The target is a glyoxalase-like domain protein.

Target sequence: MTSSAAVTAPVAPERIGQISVLVQDVERATAFYRDVLGLRFLFSAPPGLAFFDCGGVRLMLSRPEGESGGTSVLYYLVPDIRAAYDTLAARGVTFVDEPHLIARMPDHDLWMVFLRDSEGNTVGLMSEVRPPAPR

Starting binder: NEDEEIIEEFVEELYDALEEEYEDEDVTPDDLRDAMYDVLEDFADENGLDFEPDPDDPLARKIHKVAVMILIYFNAKLARR

Folding the sequences together gives this model.
Amino acid sequence: MTSSAAVTAPVAPERIGQISVLVQDVERATAFYRDVLGLRFLFSAPPGLAFFDCGGVRLMLSRPEGESGGTSVLYYLVPDIRAAYDTLAARGVTFVDEPHLIARMPDHDLWMVFLRDSEGNTVGLMSEVRPPAPR
Amino acid sequence: NEDEEIIEEFVEELYDALEEEYEDEDVTPDDLRDAMYDVLEDFADENGLDFEPDPDDPLARKIHKVAVMILIYFNAKLARR
Repeated sequence: MTSSAAVTAPVAPERIGQISVLVQDVERATAFYRDVLGLRFLFSAPPGLAFFDCGGVRLMLSRPEGESGGTSVLYYLVPDIRAAYDTLAARGVTFVDEPHLIARMPDHDLWMVFLRDSEGNTVGLMSEVRPPAPR
Repeated sequence: NEDEEIIEEFVEELYDALEEEYEDEDVTPDDLRDAMYDVLEDFADENGLDFEPDPDDPLARKIHKVAVMILIYFNAKLARR
């Protein structure tokens, strides 16, 4: 029996931290987002990746890799990724992995986990965690 | 310019390293992160850069951010496997 607090606790997404958009031609799409929409270009990893910033939200362009639904992946920033994982798992959400460290940034550790929504789309959760002091 | 060429070289090296790591059926997010830091460490040695703990060099900061963005892509790719 799961804790009643875990089942009812709010996940509390604060904002979208990253959007991934699947495109057929990354070079053509880069020109559209940079020159037509005017997003701030960050860099590309040819042939398959391009990155932009929009008001603090990172946009990533990549090619489709499989038959998943949707053309976008949304990454939601949550205050406590372990609590969000436990709450959502108790609600029956399908996770593809467990919360894990992506990288240590200068002012936080970046953590992520991936899940499937009710439609089969991949959704990311991310959390910016201050690293624990070494013992 | 020169900084852009350095970043492009790094991106190519990192992408190739992570793609090779990704081909292992048993690869984990920890394996991918470790591979990224290995590439960063080697690149820092070759180019006189310092990535720890909070680099003052704008080029080093940008390379680290670029590395993390590519690493996130491979983590998402792994999650869809």

Every structure and binding outcome here is a computed prediction, with no experiment behind it.

Round 1: Is V11->S with R33->V a gain-of-affinity change to the binder?

Prediction: No, it reduces predicted affinity. In the starting binder, V11 on helix 1 rests against target F43 and A45. R33 on helix 2 lies along target L101 and I102 and hydrogen-bonds to the L101 backbone. The variant cannot be placed reliably, so its contacts are unknown, though a valine side chain cannot make that bond. The starting design remains the current lead.

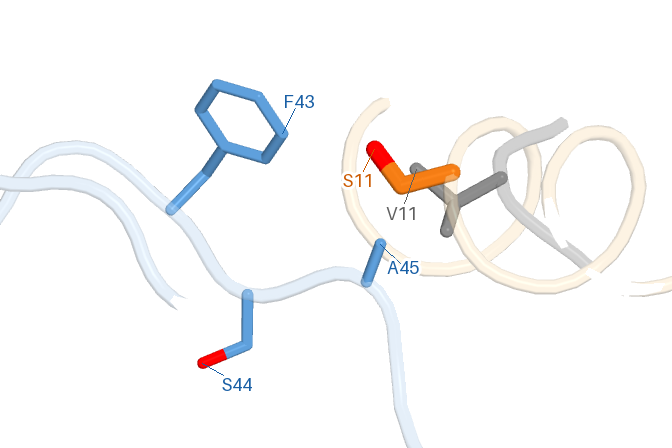
V11->S beside target F43, S44 and A45, with the old side chain gray, the new one orange and target residues blue. Here and below, any dashes link polar atoms that lie close in one sampled model; a bond that most other predictions lack is treated as absent in the text.

Round 2: Is L71->M with A79->W likely to strengthen binding?

Prediction: No, the pair is expected to weaken it. On binder helix 3, M71 touches target I102 as leucine does, while W79 extends alanine's contact with target F114 to V96 and T122. Elsewhere, binder M36 takes over from V68 against target A103, and binder R80 bonds to the backbone of target E65. These contacts do not explain the decline.

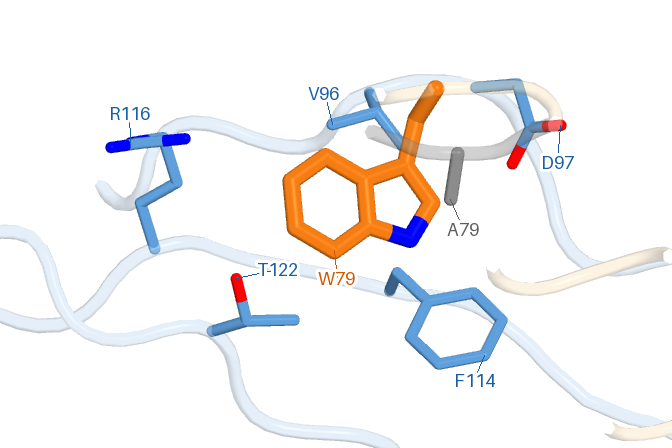
A79->W among target V96, D97, F114, R116 and T122.

Round 3: Is V68->F with R80->Q something I'd regret ordering, binding-wise?

Prediction: Probably; modelled binding gets worse. Binder V68 sits against target A103 and M105, whereas R80 only grazes target L22, R116 and T122. No dependable arrangement emerges for the variant. A phenyl ring may be too large for the valine's space, but the replacements are not tested separately.

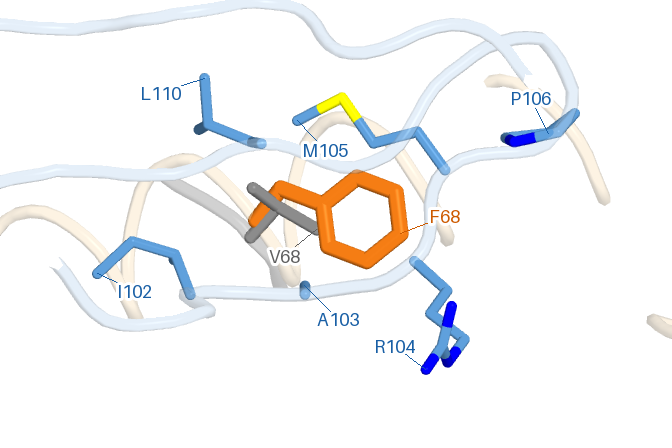
V68->F near target I102, A103, M105 and L110.

Round 4: Would ordering V68->F with L71->W give me a better binder than I have now?

Prediction: No, a much worse binder is expected. In the current lead, V68 and L71 lie a helical turn apart, covering target A103, M105 and I102. Aromatic rings at both positions could crowd this strand, although the variant's placement is too uncertain to show it.

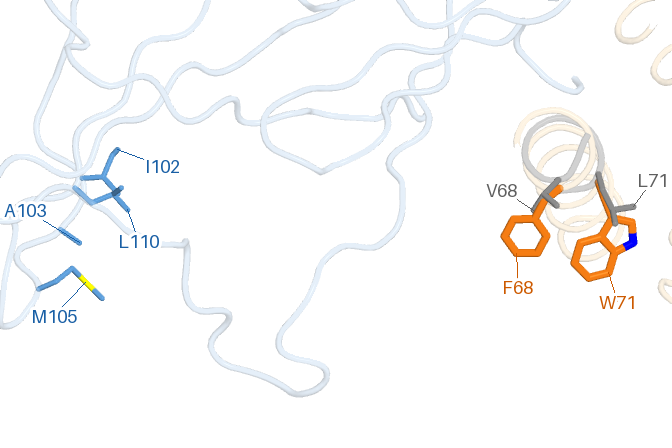
V68->F and L71->W with target I102, A103, M105 and L110.

Round 5: Is V68->W with I72->L a gain-of-affinity change?

Prediction: No, computed affinity falls. Binder I72 meets target Y75 and M112, next to the contact V68 makes with target A103 and M105. The new complex is again unresolved. Leucine changes shape without adding size, so suspicion falls on the large ring at position 68, though this is only an inference.

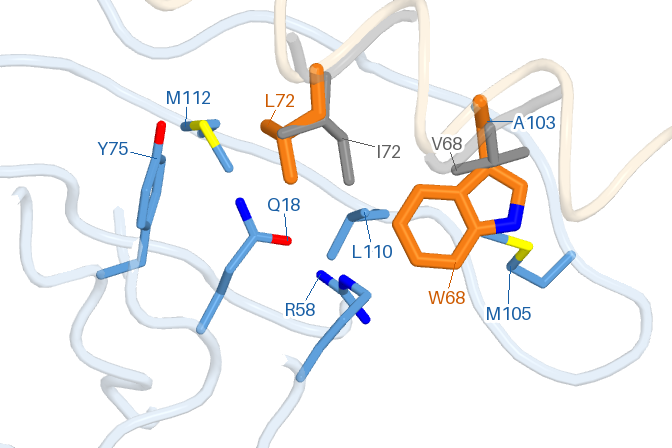
V68->W and I72->L near target Y75, A103, M105 and M112.

Round 6: Is P29->L with A79->E likely to strengthen binding?

Prediction: No, it is predicted to be neutral, and neither replacement is kept. Binder position 29 trades target H100 for I102. E79 keeps target F114 but comes close to target D97, another negative charge. Binder R33 gives up its packing against target L101 and I102 while gaining a bond to the I102 backbone. Such gains and losses may cancel.

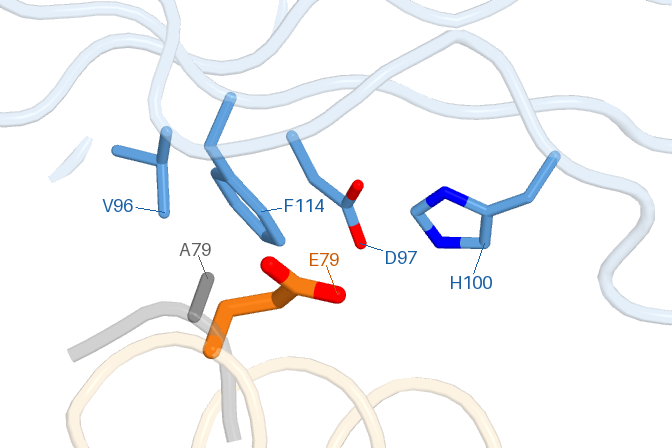
A79->E beside target V96, D97, H100 and F114.

Round 7: Would I regret ordering R33->W with N75->W, binding-wise?

Prediction: Probably; predicted binding gets much worse. Binder R33 hydrogen-bonds to the backbone of target L101, and N75 bonds to target H100 while touching I102 and F114. The variant has no trustworthy position on the target. Bulky, rigid tryptophans plausibly fit poorly where these polar side chains sit.

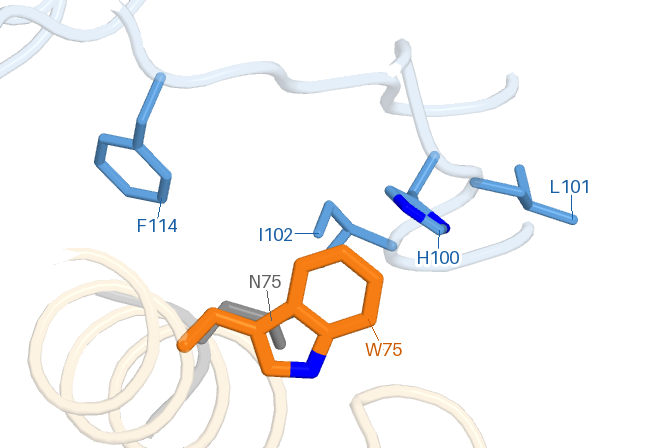
N75->W with target H100, L101, I102 and F114.

Round 8: Would ordering L71->N give me a better binder than I have now?

Prediction: Yes, a better binder is predicted, and it becomes the current lead. Binder L71 simply leans on target I102, whereas N71 hydrogen-bonds to that residue's backbone. An exposed strand backbone offers polar partners even where its side chain is hydrophobic, and the asparagine amide appears to satisfy one that leucine cannot.

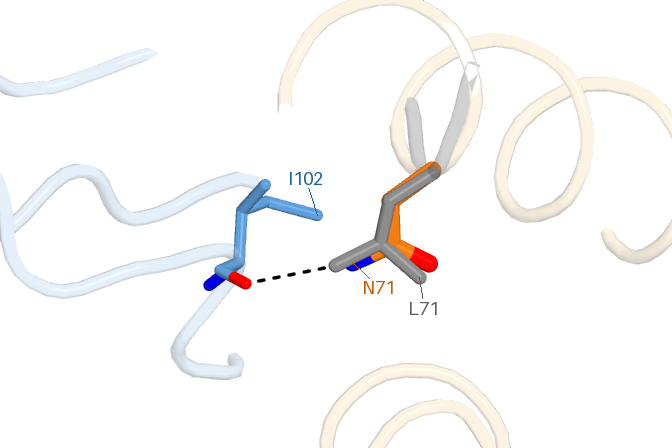
L71->N beside target I102.

Round 9: Is V11->H with N75->I a gain-of-affinity change?

Prediction: No, it lowers modelled affinity. Binder H11 only brushes target F43, S44 and P46, losing valine's fit against F43 and A45. I75 touches target I102 and F114 but cannot keep asparagine's bond to H100. The bond from binder N71 to target I102 also disappears. Either site could account for the loss.

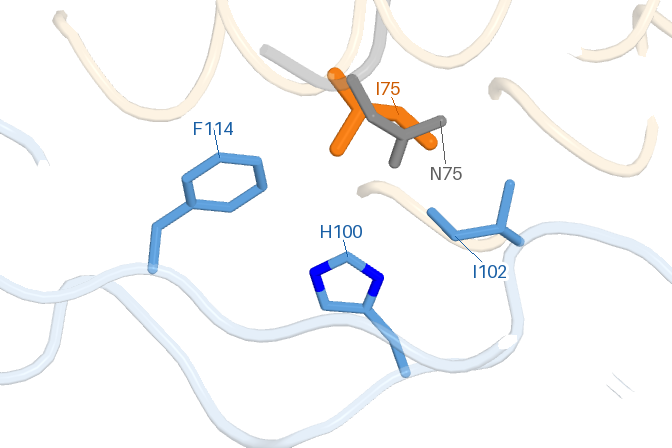
N75->I among target H100, I102 and F114.

Round 10: Is Y37->F with N71->V likely to strengthen binding?

Prediction: No, it is expected to weaken it greatly. Without tyrosine's hydroxyl, binder position 37 loses its bond to the backbone of target R104 and has no lasting contact. V71 touches target I102 but cannot bond to its backbone as N71 does. Together they suggest that polar anchoring along this strand matters, and that new packing by binder R33 and M36 on target A103 is no substitute.

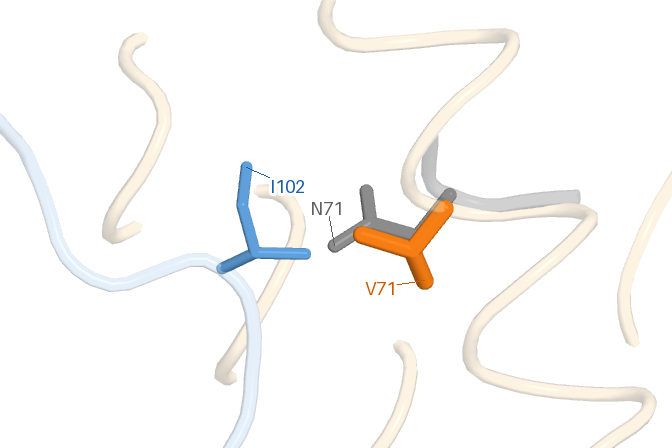
N71->V next to target I102.

Round 11: Is H64->Y with V66->I something I'd regret ordering?

Prediction: Not really; computed binding is about the same, and the current lead stays. Binder position 64 exchanges contact with target M105 for a hydrogen bond to the R104 backbone, perhaps an even trade. I66, branched and hydrophobic like valine, still rests on target F43.

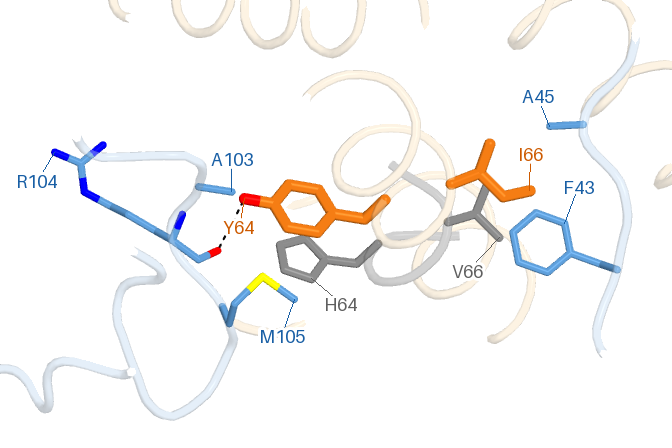
H64->Y and V66->I with target F43, A45, A103, R104 and M105.

Round 12: Would ordering M36->Y give me a better binder than I have now?

Prediction: No, a far worse binder is predicted. Binder M36 only skims target I102 and A103. Y36 presses on A103, but binder R33 stops packing against target I102, and binder H64 leaves target M105. The rigid ring may act as a wedge, disturbing neighbours that flexible methionine leaves in place.

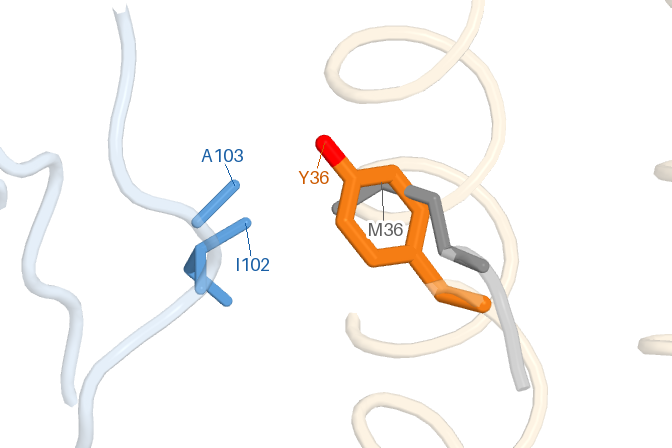
M36->Y beside target I102 and A103.

Round 13: Is M69->V with A79->I a gain-of-affinity change?

Prediction: No, predicted affinity drops. Binder V69 retains methionine's partners, target F43, F51 and R58. I79 keeps alanine's contact with target F114 and its main-chain bond to target R116, and also reaches V96 and T122. The contacts give no clear cause; valine may fill its space less well, or isoleucine may crowd its own.

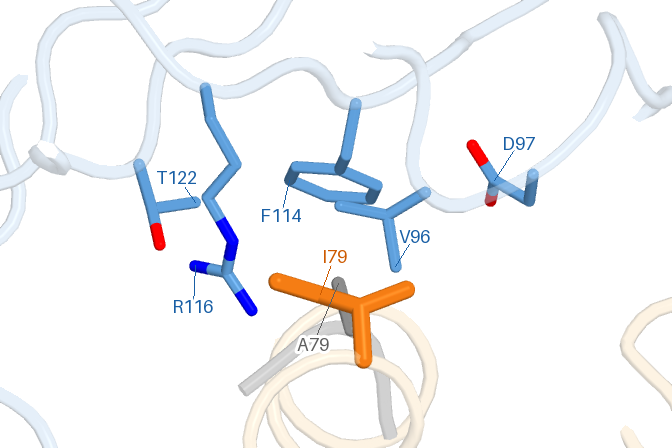
A79->I among target V96, D97, F114, R116 and T122.

Round 14: Is V11->M with A76->G likely to strengthen binding?

Prediction: Yes, stronger binding is expected, and both replacements join the current lead. Binder M11 keeps valine's contacts with target F43 and A45 and extends to S44. G76 largely withdraws from target F114, while binder I70 and I72 lose target F43 and Y75, respectively. A longer, flexible hydrophobic chain may suit the surface around F43, but its effect cannot be separated from glycine's.

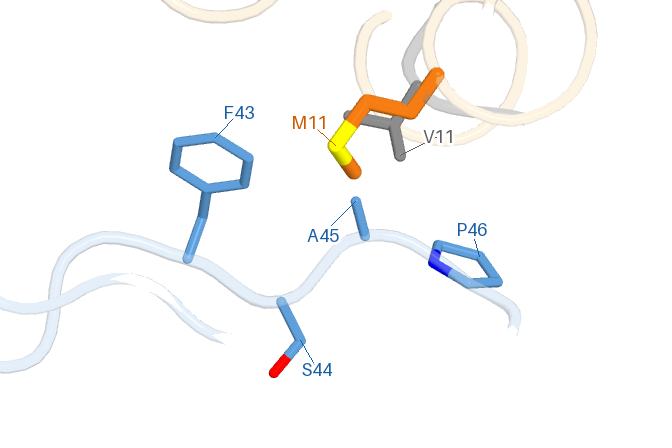
V11->M along target F43, S44, A45 and P46.

Round 15: Would I regret ordering V66->I with N75->H, binding-wise?

Prediction: Not really; modelled binding is essentially unchanged, and the pair is not carried forward. Binder I66 still meets target F43. H75, like asparagine, bonds to target H100 and touches I102 and F114. Preserving these may be why the design holds up, even though binder N71 loses its backbone partner.

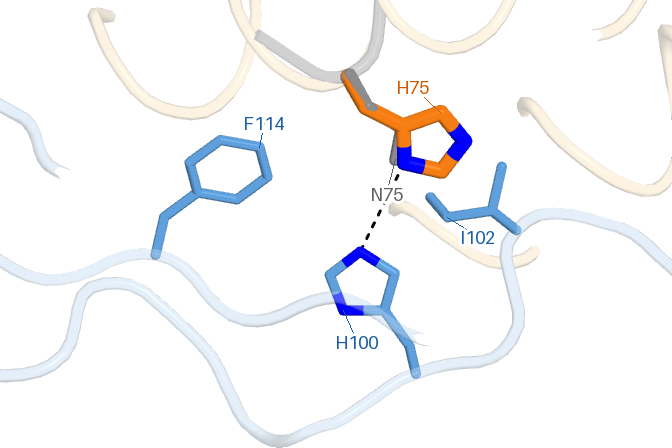
N75->H with target H100, I102 and F114.

Round 16: Would ordering N75->D with R80->Q give me a better binder than I have now?

Prediction: Yes, a better binder is expected, and this is now the current lead. Binder D75 keeps the hydrogen bond to target H100 and the contact with I102, and now lies against H100 instead of F114. Q80 touches target T122 as arginine does. A carboxylate may partner histidine better, and removing a positive charge near target R116 could also help. Neither replacement can take sole credit.

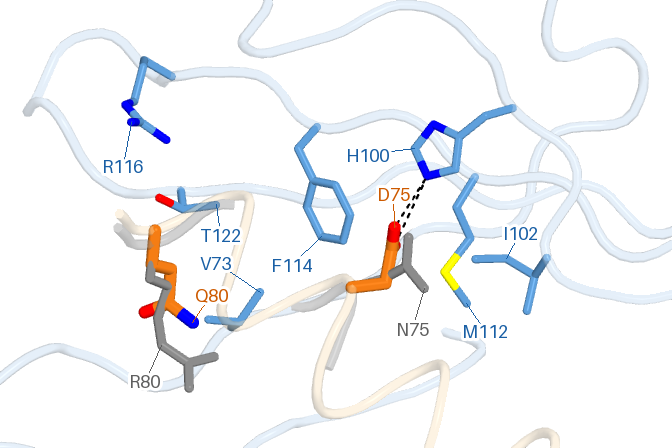
N75->D and R80->Q near target H100, I102, F114, R116 and T122.

Round 17: Is P53->N with K62->I a gain-of-affinity change?

Prediction: No, it reduces computed affinity. Binder P53, in a loop, only grazes target R104 to P106, and K62 on helix 3 scarcely reaches target L42 and F43. Neither new residue makes a persistent contact, and binder N71 loses its bond to target I102. The cause is unclear, though removing proline might loosen the loop.

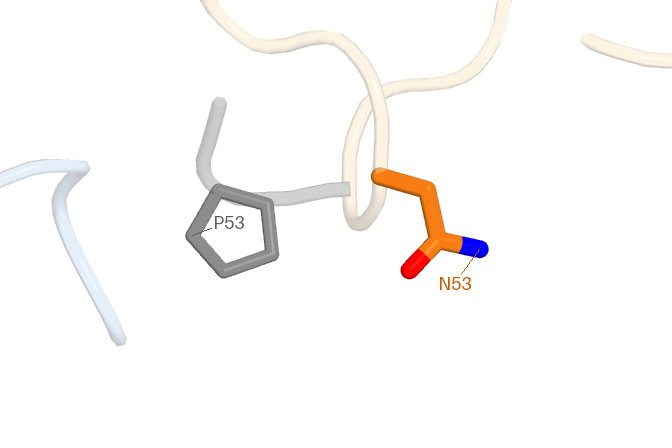
P53->N, with the old binder laid onto the new pose and no target residue close enough to draw.

Round 18: Is Y15->I with V68->A likely to strengthen binding?

Prediction: No, weaker binding is predicted. Binder Y15 covers target P47 and L49, while I15 merely brushes A45 and P46. A68 keeps target M105 but loses A103, and binder H64 lets go of target R104 and M105. Both smaller side chains probably leave space unfilled.

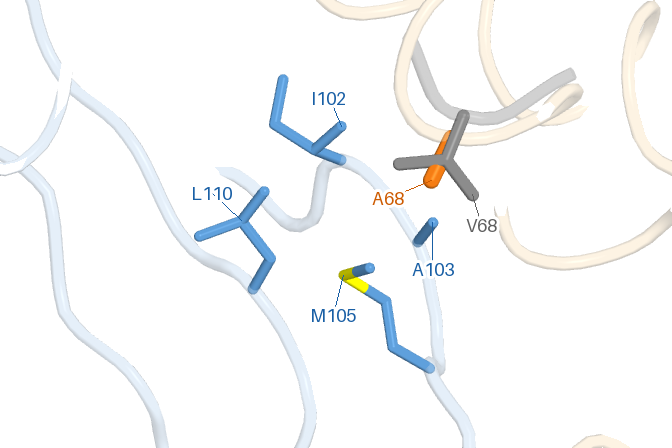
V68->A beside target I102, A103, M105 and L110.

Round 19: Is D75->L something I'd regret ordering, binding-wise?

Prediction: Probably; predicted binding gets much worse, so D75 stays. Binder L75 touches target I102 and F114 but forfeits aspartate's hydrogen bond to H100. The bonds from binder H64 and N71 to the target backbone vanish too. As a lone replacement, this suggests that a polar partner for H100 helps seat the whole helix.

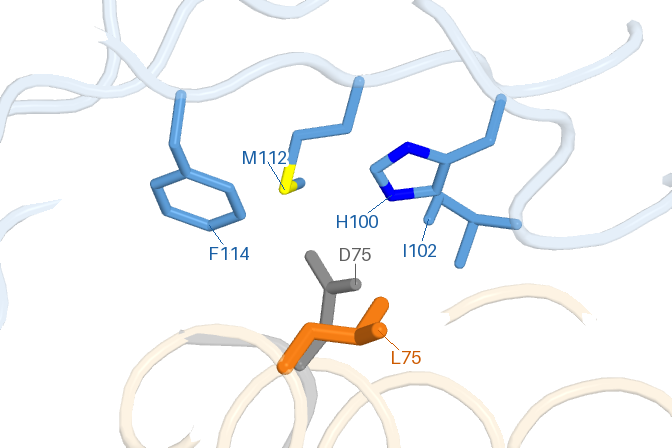
D75->L among target H100, I102, M112 and F114.

The best design overall is that of round 16, carrying V11->M, L71->N, N75->D, A76->G and R80->Q. It is predicted to bind far better than the start, with a confidently modelled interface.

Final binder: NEDEEIIEEFMEELYDALEEEYEDEDVTPDDLRDAMYDVLEDFADENGLDFEPDPDDPLARKIHKVAVMINIYFDGKLAQR

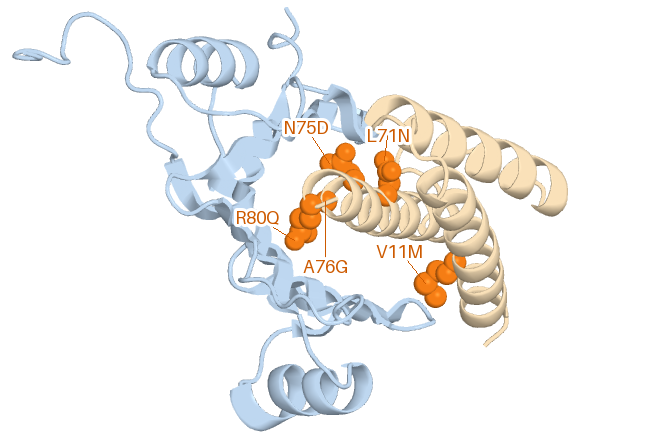
The whole final complex, with the target pale blue, the binder pale orange and side chains that differ from the start as orange spheres.

What does this target want from a binder?

The predictions favor polar anchors along the target strand from H100 to R104. Binder N71 bonds to its backbone, as do R33, Y37 and H64. Position 75 does best with a compact hydrogen-bonding partner for target H100: aspartate in the best design, with asparagine and histidine also making the bond.

They also favor well-fitted hydrophobic packing beside these anchors. That means methionine at binder position 11 against target F43 and A45, tyrosine at 15 over target P47 and L49, valine at 68 against target A103 and M105, and methionine at 69 against target F43, F51 and R58. Position 66 accepts valine or isoleucine. Binder I72 and Y73 add further packing and K77 forms a salt bridge with target E65, though Y73 and K77 are never varied.

The clearest things to avoid are leucine at binder position 75 and tyrosine at 36, each predicted to be very costly alone. Paired replacements argue, less directly, against aromatic rings or alanine at 68, serine or histidine at 11, bulky hydrophobic residues at 79, and giving up the backbone bonds made by 33, 37 and 71.